Q: The target is a cupin domain-containing protein from Spirosomataceae: MFLKTAPLKTLPASFLFFLSLTTGFAQHQHDAKAEQKSNPLSFAPVFATMLTDPELKDYKMDSSLMTVAPGGQDTVAHRHDAELFGYIVEGKVEIGLDKGAPKTYSAGQMFYEKRKIMHSLTRNPDPSTPAKVLIIFIIKNGRPGYTKEYK

The starting binder is a nanobody, numbered sequentially along its chain: QVQLQESGGGLVQAGGSLRLSCAASGSISGFNDMGWYRQAPGKEREFVATITYLRVAGYADSVKGRFTISRDNAKNTVYLQMNSLKPEDTAVYYCAVIPSPFYYGGDDDIYWGQGTQVTVSS

Every structure and binding outcome here is computed rather than measured.

My colleague expects S100→G with D109→W, both in the binder's CDR3, to weaken binding. Is that so?

A: Yes, the prediction agrees. Binder D109 hydrogen-bonds to target T147, whereas tryptophan finds no lasting partner. Position 100 only grazes the target either way. The binder shifts, bringing its D108 to target Y150 but taking its P99 off target Y146. The lost hydrogen bond may contribute. The starting design remains the template, the best so far and the basis for the next variant.

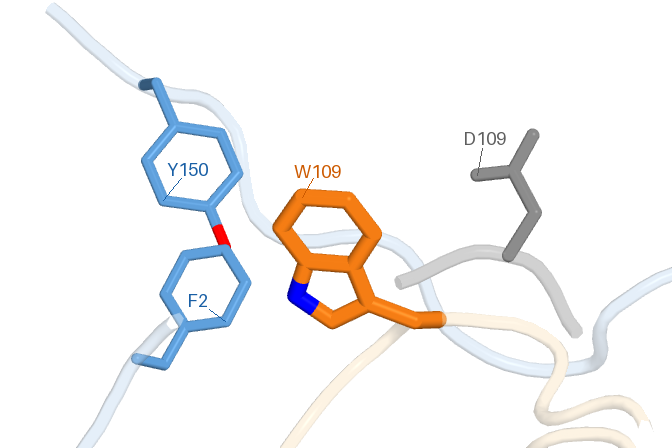
D109→W near target F2 and Y150, with the old binder laid onto the new pose, the old side chain gray, the new one orange and target residues blue. Throughout, dashed lines are the polar contacts of just the one model drawn; only those that persist from model to model count as bonds in the text.

Q: Would the binder do better or worse after L54→I in CDR2 and P101→N in CDR3?

A: Far worse, by prediction. In the template, L54 rests on target P45 and F47, and P101 sits against target H80, L84, F137 and G145. The variant cannot be placed reliably. A polar asparagine plausibly suits that largely hydrophobic patch poorly, though either replacement could be responsible.

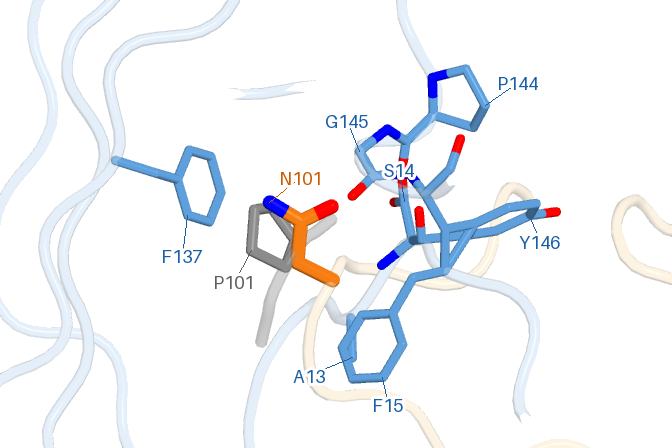
P101→N, with target residues including F137, G145 and Y146.

Q: Relative to the template, is the CDR3 variant with I98→L and P99→L tighter or looser?

A: Tighter, as modelled, and it becomes the template. Binder I98 only brushes target R143 and P144, while L98 settles against G142. Binder L99 keeps proline's contact with target Y146 and its backbone hydrogen bond to G145, and adds a backbone bond to Y146. Unlike proline, leucine has a backbone NH to donate, which may help it pair with this loop.

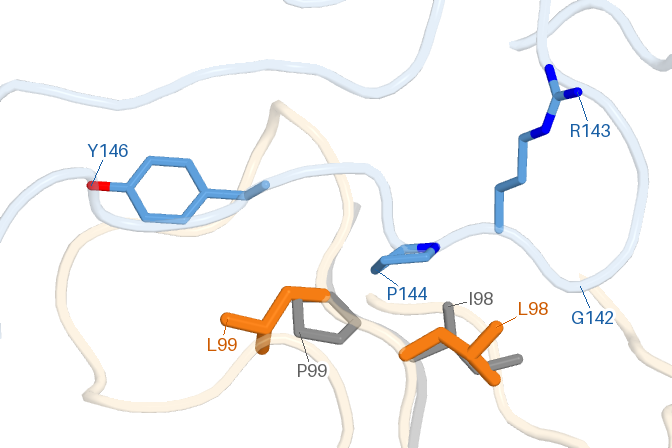
I98→L and P99→L beside target G142, R143, P144 and Y146.

Q: Is L54→V with L99→I likely to harm binding?

A: Yes, harm is predicted. Binder I99 keeps the contacts of L99, so the visible loss is in CDR2. L54 spans target P45, F47 and A48, but the shorter valine scarcely reaches A48, and binder Y53 also leaves target P45. Leucine's shape seems to suit this strand.

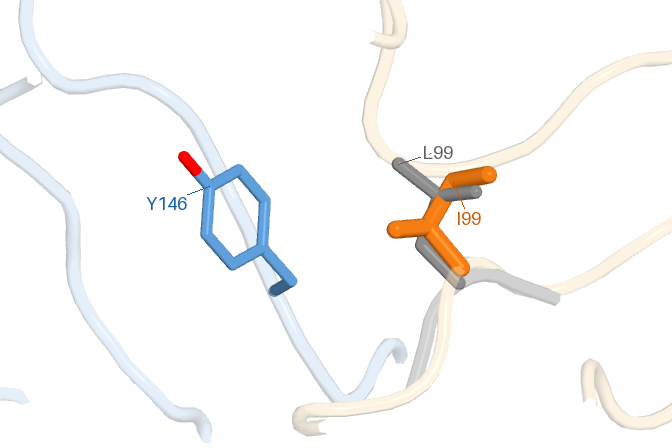
L99→I beside target Y146.

Q: Does binding rise after S27→I in CDR1, together with L98→T and D109→E?

A: No, it is predicted to fall sharply. Position 27 has no stable contact either way. Binder T98 gives up target G142, and E109 still touches target T147 but loses the hydrogen bond and the contact with P144. The binder moves, and its L99 loses the backbone bond to target G145. A loosened hold on this loop is the likely cause.

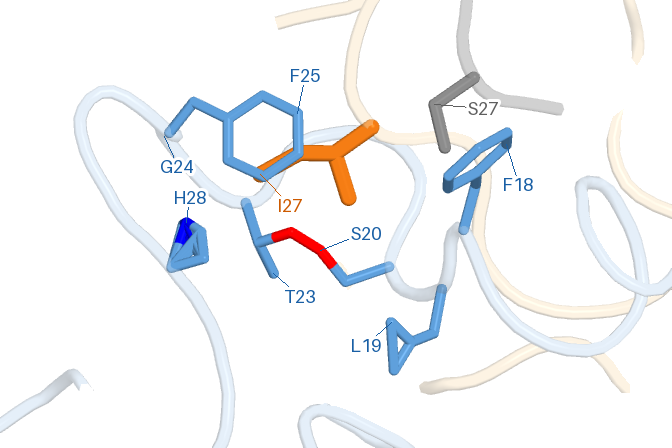
S27→I, with target residues including F18, L19 and F25.

Q: Does the variant with Y104→R and I110→L in CDR3 lose affinity?

A: Yes, predicted affinity drops. Binder Y104 lies against target N39 and hydrogen-bonds to D74 and the S38 backbone. In a shifted pose, arginine instead forms a salt bridge with target D74 and touches L41 and Y146. Binder positions 109 and 110 both lose target P144. The new charge pair apparently does not make up for the losses.

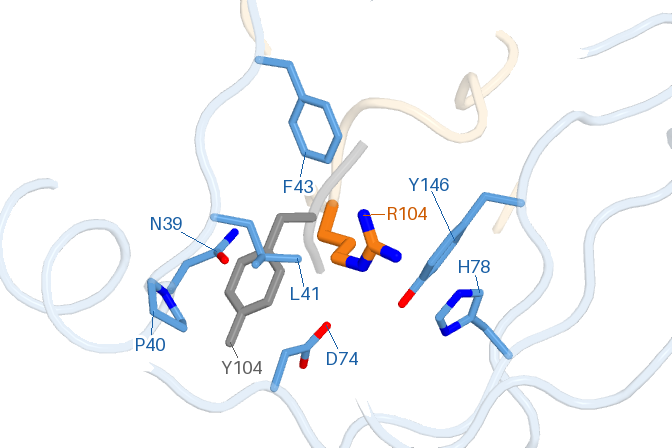
Y104→R, with target residues including N39, L41, D74 and Y146.

Q: My colleague suspects that combining D33→E in CDR1, Y53→F in CDR2 and P101→F gives a poorer binder. Do you agree?

A: No, it is predicted to bind more strongly, and becomes the template. Binder E33 keeps the salt bridge to target K60 and, in this pose, avoids the like charge of D62. Binder F53 holds target P45 as tyrosine does. F101 trades target H80, L84 and G145 for F43, S64 and I135, retaining F137. As the binder shifts, its F102 leaves target D62, S63 and S64 and gains L41. An aromatic ring plausibly suits this hydrophobic strand surface, but no replacement can take sole credit.

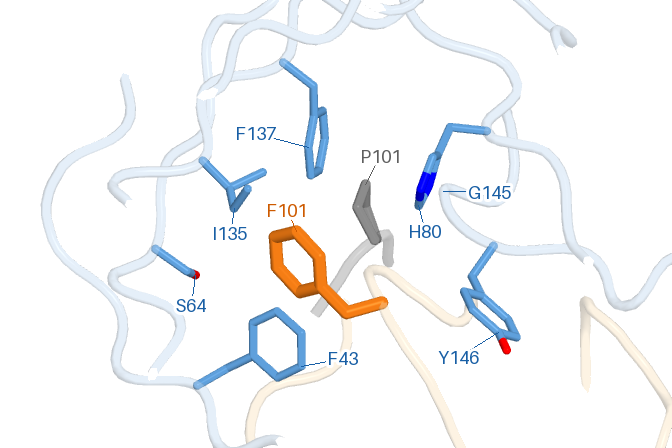
P101→F, with target residues including F43, S64, I135 and F137.

Q: Would binding be better or worse after S100→T and D108→W in CDR3?

A: Worse, the prediction says. Both positions make only glancing contact before and after, which explains little. The pose changes, however: binder L98 loses target P144, and binder D107 swaps its contact with target K151 for a backbone hydrogen bond to Y150. The added bulk may displace the loop.

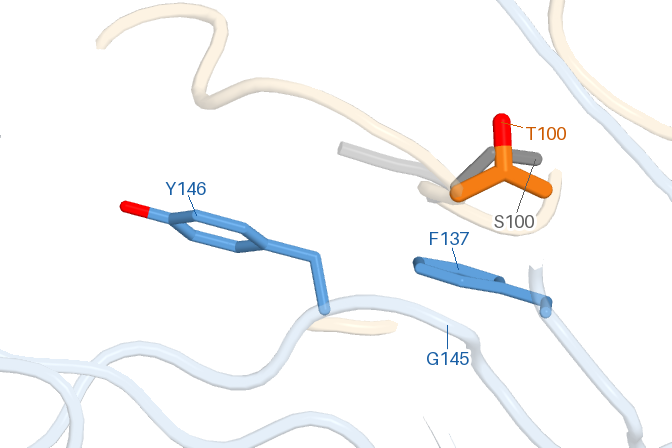
S100→T beside target F137, G145 and Y146.

Q: Do F31→I and N32→Y in CDR1 make a tighter or a looser binder?

A: A tighter one is predicted, and both replacements enter the template. Binder F31 touches only target P45, while I31 lies along F43, A44 and P45. Neither asparagine nor tyrosine at 32 makes lasting contact. Binder F102 gains target D74, although binder E33 is now near the like-charged target D62. Isoleucine may fit the strand more closely, but Y32 could help indirectly.

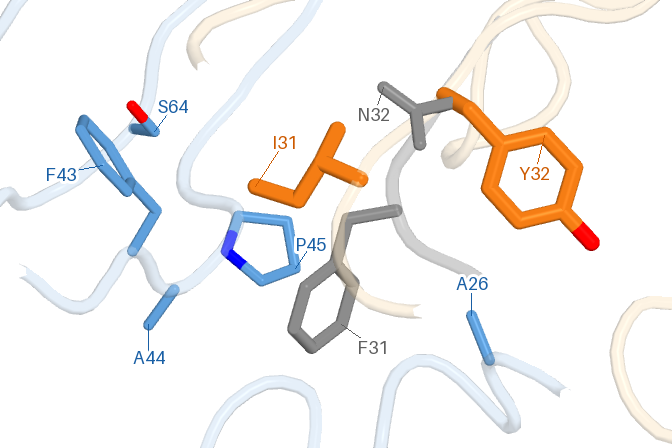
F31→I and N32→Y, with target residues including F43, A44 and P45.

Q: Is Y32→W, with V56→M in CDR2, likely to be harmful?

A: Yes, weaker binding is expected. Binder W32 reaches target F43, A44, P45 and S64, and M56 adds target K60 to valine's A48, T49 and M50. Yet binder L54 loses target A48, and binder S100 loses its backbone bond to target Y146. The larger side chains may gain contact at the expense of the fit elsewhere.

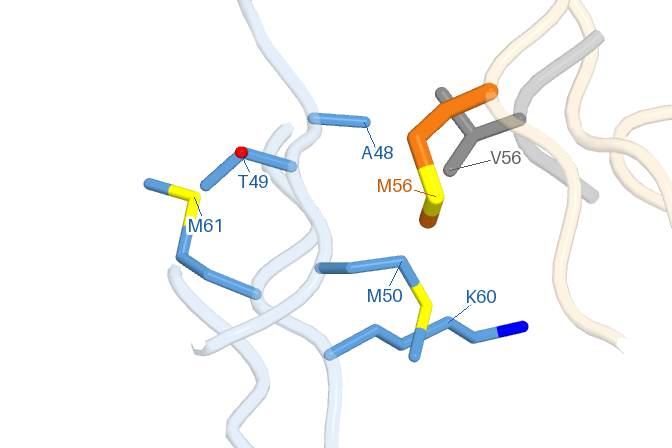
V56→M, with target residues including A48, T49, M50 and K60.

Q: Does binding increase with I31→R, V56→S and, also in CDR2, Y59→H?

A: No, computed binding falls steeply, and no dependable pose emerges. In the template, I31 and V56 cover parts of the target strand from F43 to M50, while Y59 only skims target D58 and N141. Putting charged or polar groups in place of those nonpolar contacts is a plausible cause.

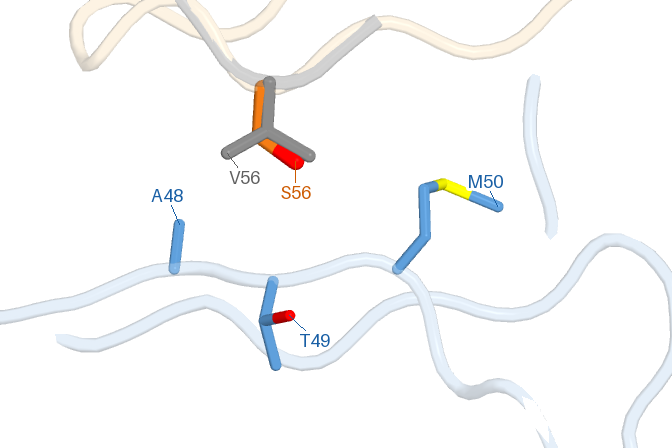
V56→S near target A48, T49 and M50, with the variant laid onto the template's pose.

Q: Is affinity lost with L54→W and F102→M?

A: Yes, a large loss is predicted. Binder W54 keeps target P45 but loses F47 and A48. Binder M102 retains target L41, F43 and Y146, exchanging D74 for H78. The binder shifts, its L98 leaving target P144 and its S100 losing the backbone bond to target Y146. Tryptophan may fit the strand poorly, and the missing ring at 102 may also matter.

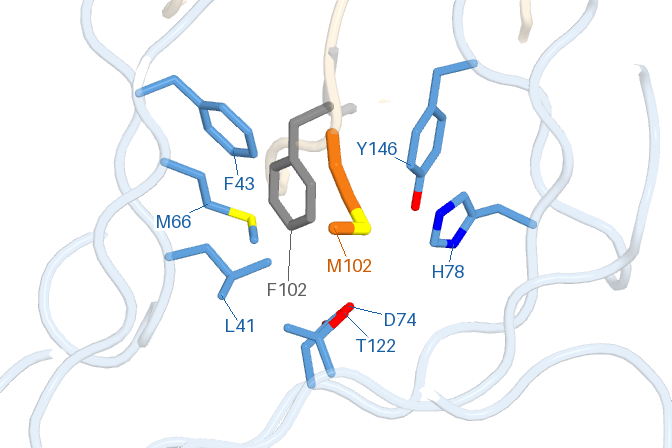
F102→M, with target residues including L41, F43, D74, H78 and Y146.

Q: Is my colleague justified in thinking that T52→K in CDR2 with D109→W binds more poorly than the template?

A: Yes, far more poorly in the prediction, with no trustworthy placement. Binder T52 sits against target K60, so lysine there could bring positive charges together. Binder D109 touches target P144 and hydrogen-bonds to T147, a role tryptophan is unlikely to fill.

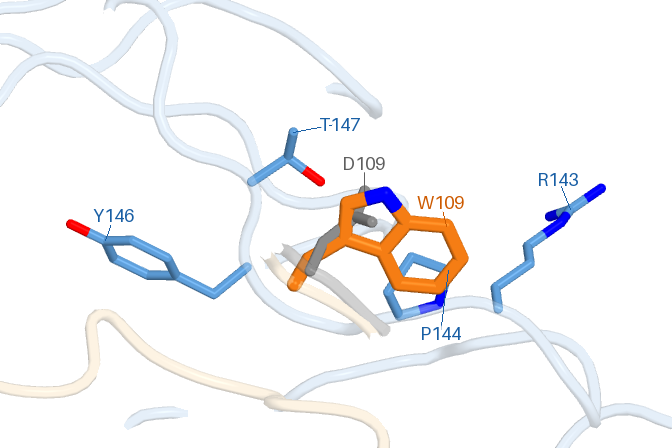
D109→W near target R143, P144, Y146 and T147, with the variant laid onto the template's pose.

Q: Would the binder fare better or worse after I28→L in CDR1 and F101→I?

A: Worse, as computed. Position 28 has no persistent contact in either form. In this template F101 covers target F43, D62, S63, S64, I135 and F137, and isoleucine keeps only the hydrophobic ones. Binder F102 also loses target L41, D74 and Y146. The ring at 101 may both fill the site and position its neighbor.

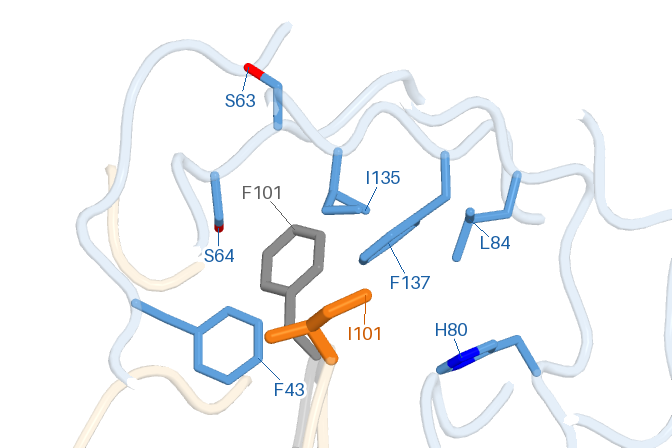
F101→I, with target residues including F43, S63, S64, I135 and F137.

Q: Is the variant with F101→H, F102→G and Y103→D tighter or looser than the template?

A: Looser, by prediction. Binder H101 keeps target F43 and F137 and hydrogen-bonds to S64, but loses D62, S63 and I135. G102 merely brushes target Y146. Binder Y103 rests on target V76, Y146 and K148, whereas aspartate hardly reaches K148. The pose moves too. Losing so much aromatic surface probably outweighs the new polar contact.

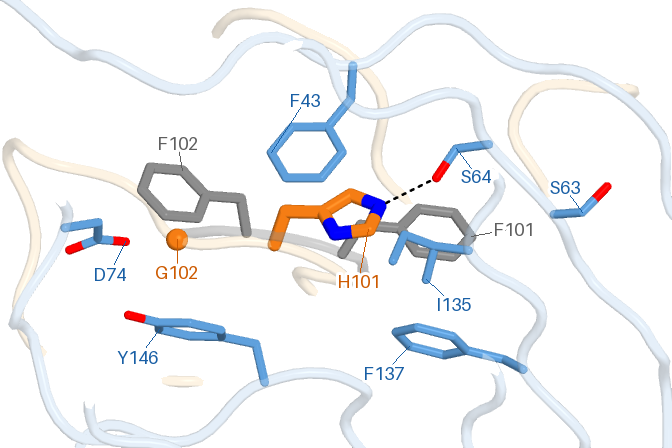
F101→H and F102→G, with target residues including F43, S64, D74, F137 and Y146.

Q: Which design is best overall?

A: The template carrying F31→I, N32→Y, D33→E, Y53→F, I98→L, P99→L and P101→F, which is predicted to bind far better than the start: QVQLQESGGGLVQAGGSLRLSCAASGSISGIYEMGWYRQAPGKEREFVATITFLRVAGYADSVKGRFTISRDNAKNTVYLQMNSLKPEDTAVYYCAVLLSFFYYGGDDDIYWGQGTQVTVSS

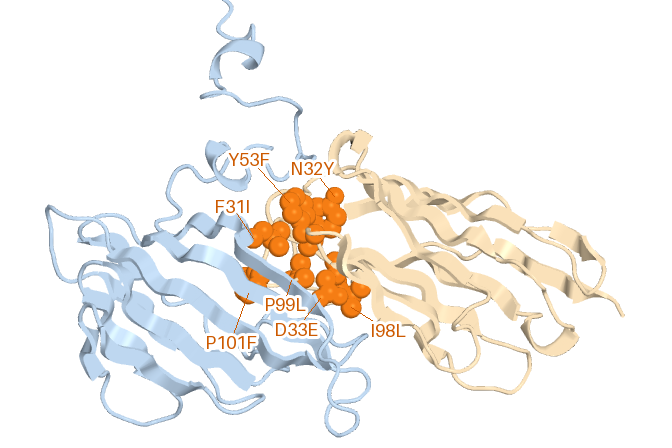
The whole final complex, with the target pale blue, the binder pale orange and side chains that differ from the start as orange spheres.

Q: What does this target want from a binder?

A: The replacements come in groups, so preferences at single positions are inferences. The predictions favor an aromatic CDR3: F101 on the strand surface around target F43, I135 and F137, with F102 and Y103 against target Y146. They also favor a close hold on the target loop from G142 to T147, through nonpolar binder L98 and I110, backbone bonds from L99 and S100, and a short hydrogen-bonding aspartate at 109.

Along the target strand from F43 to M50, they favor moderately sized aliphatic side chains at binder I31, L54 and V56, with a ring at 53. Acidic binder E33, D61, D107 and D108 pair with target K60, K57, K148 and K151, respectively.

The predictions argue against polar replacements at the hydrophobic contacts, lysine beside target K60, and extra bulk at binder 54, 56 or 109. They favor added contact that leaves the binder's hold on the target's G142 to T147 loop intact.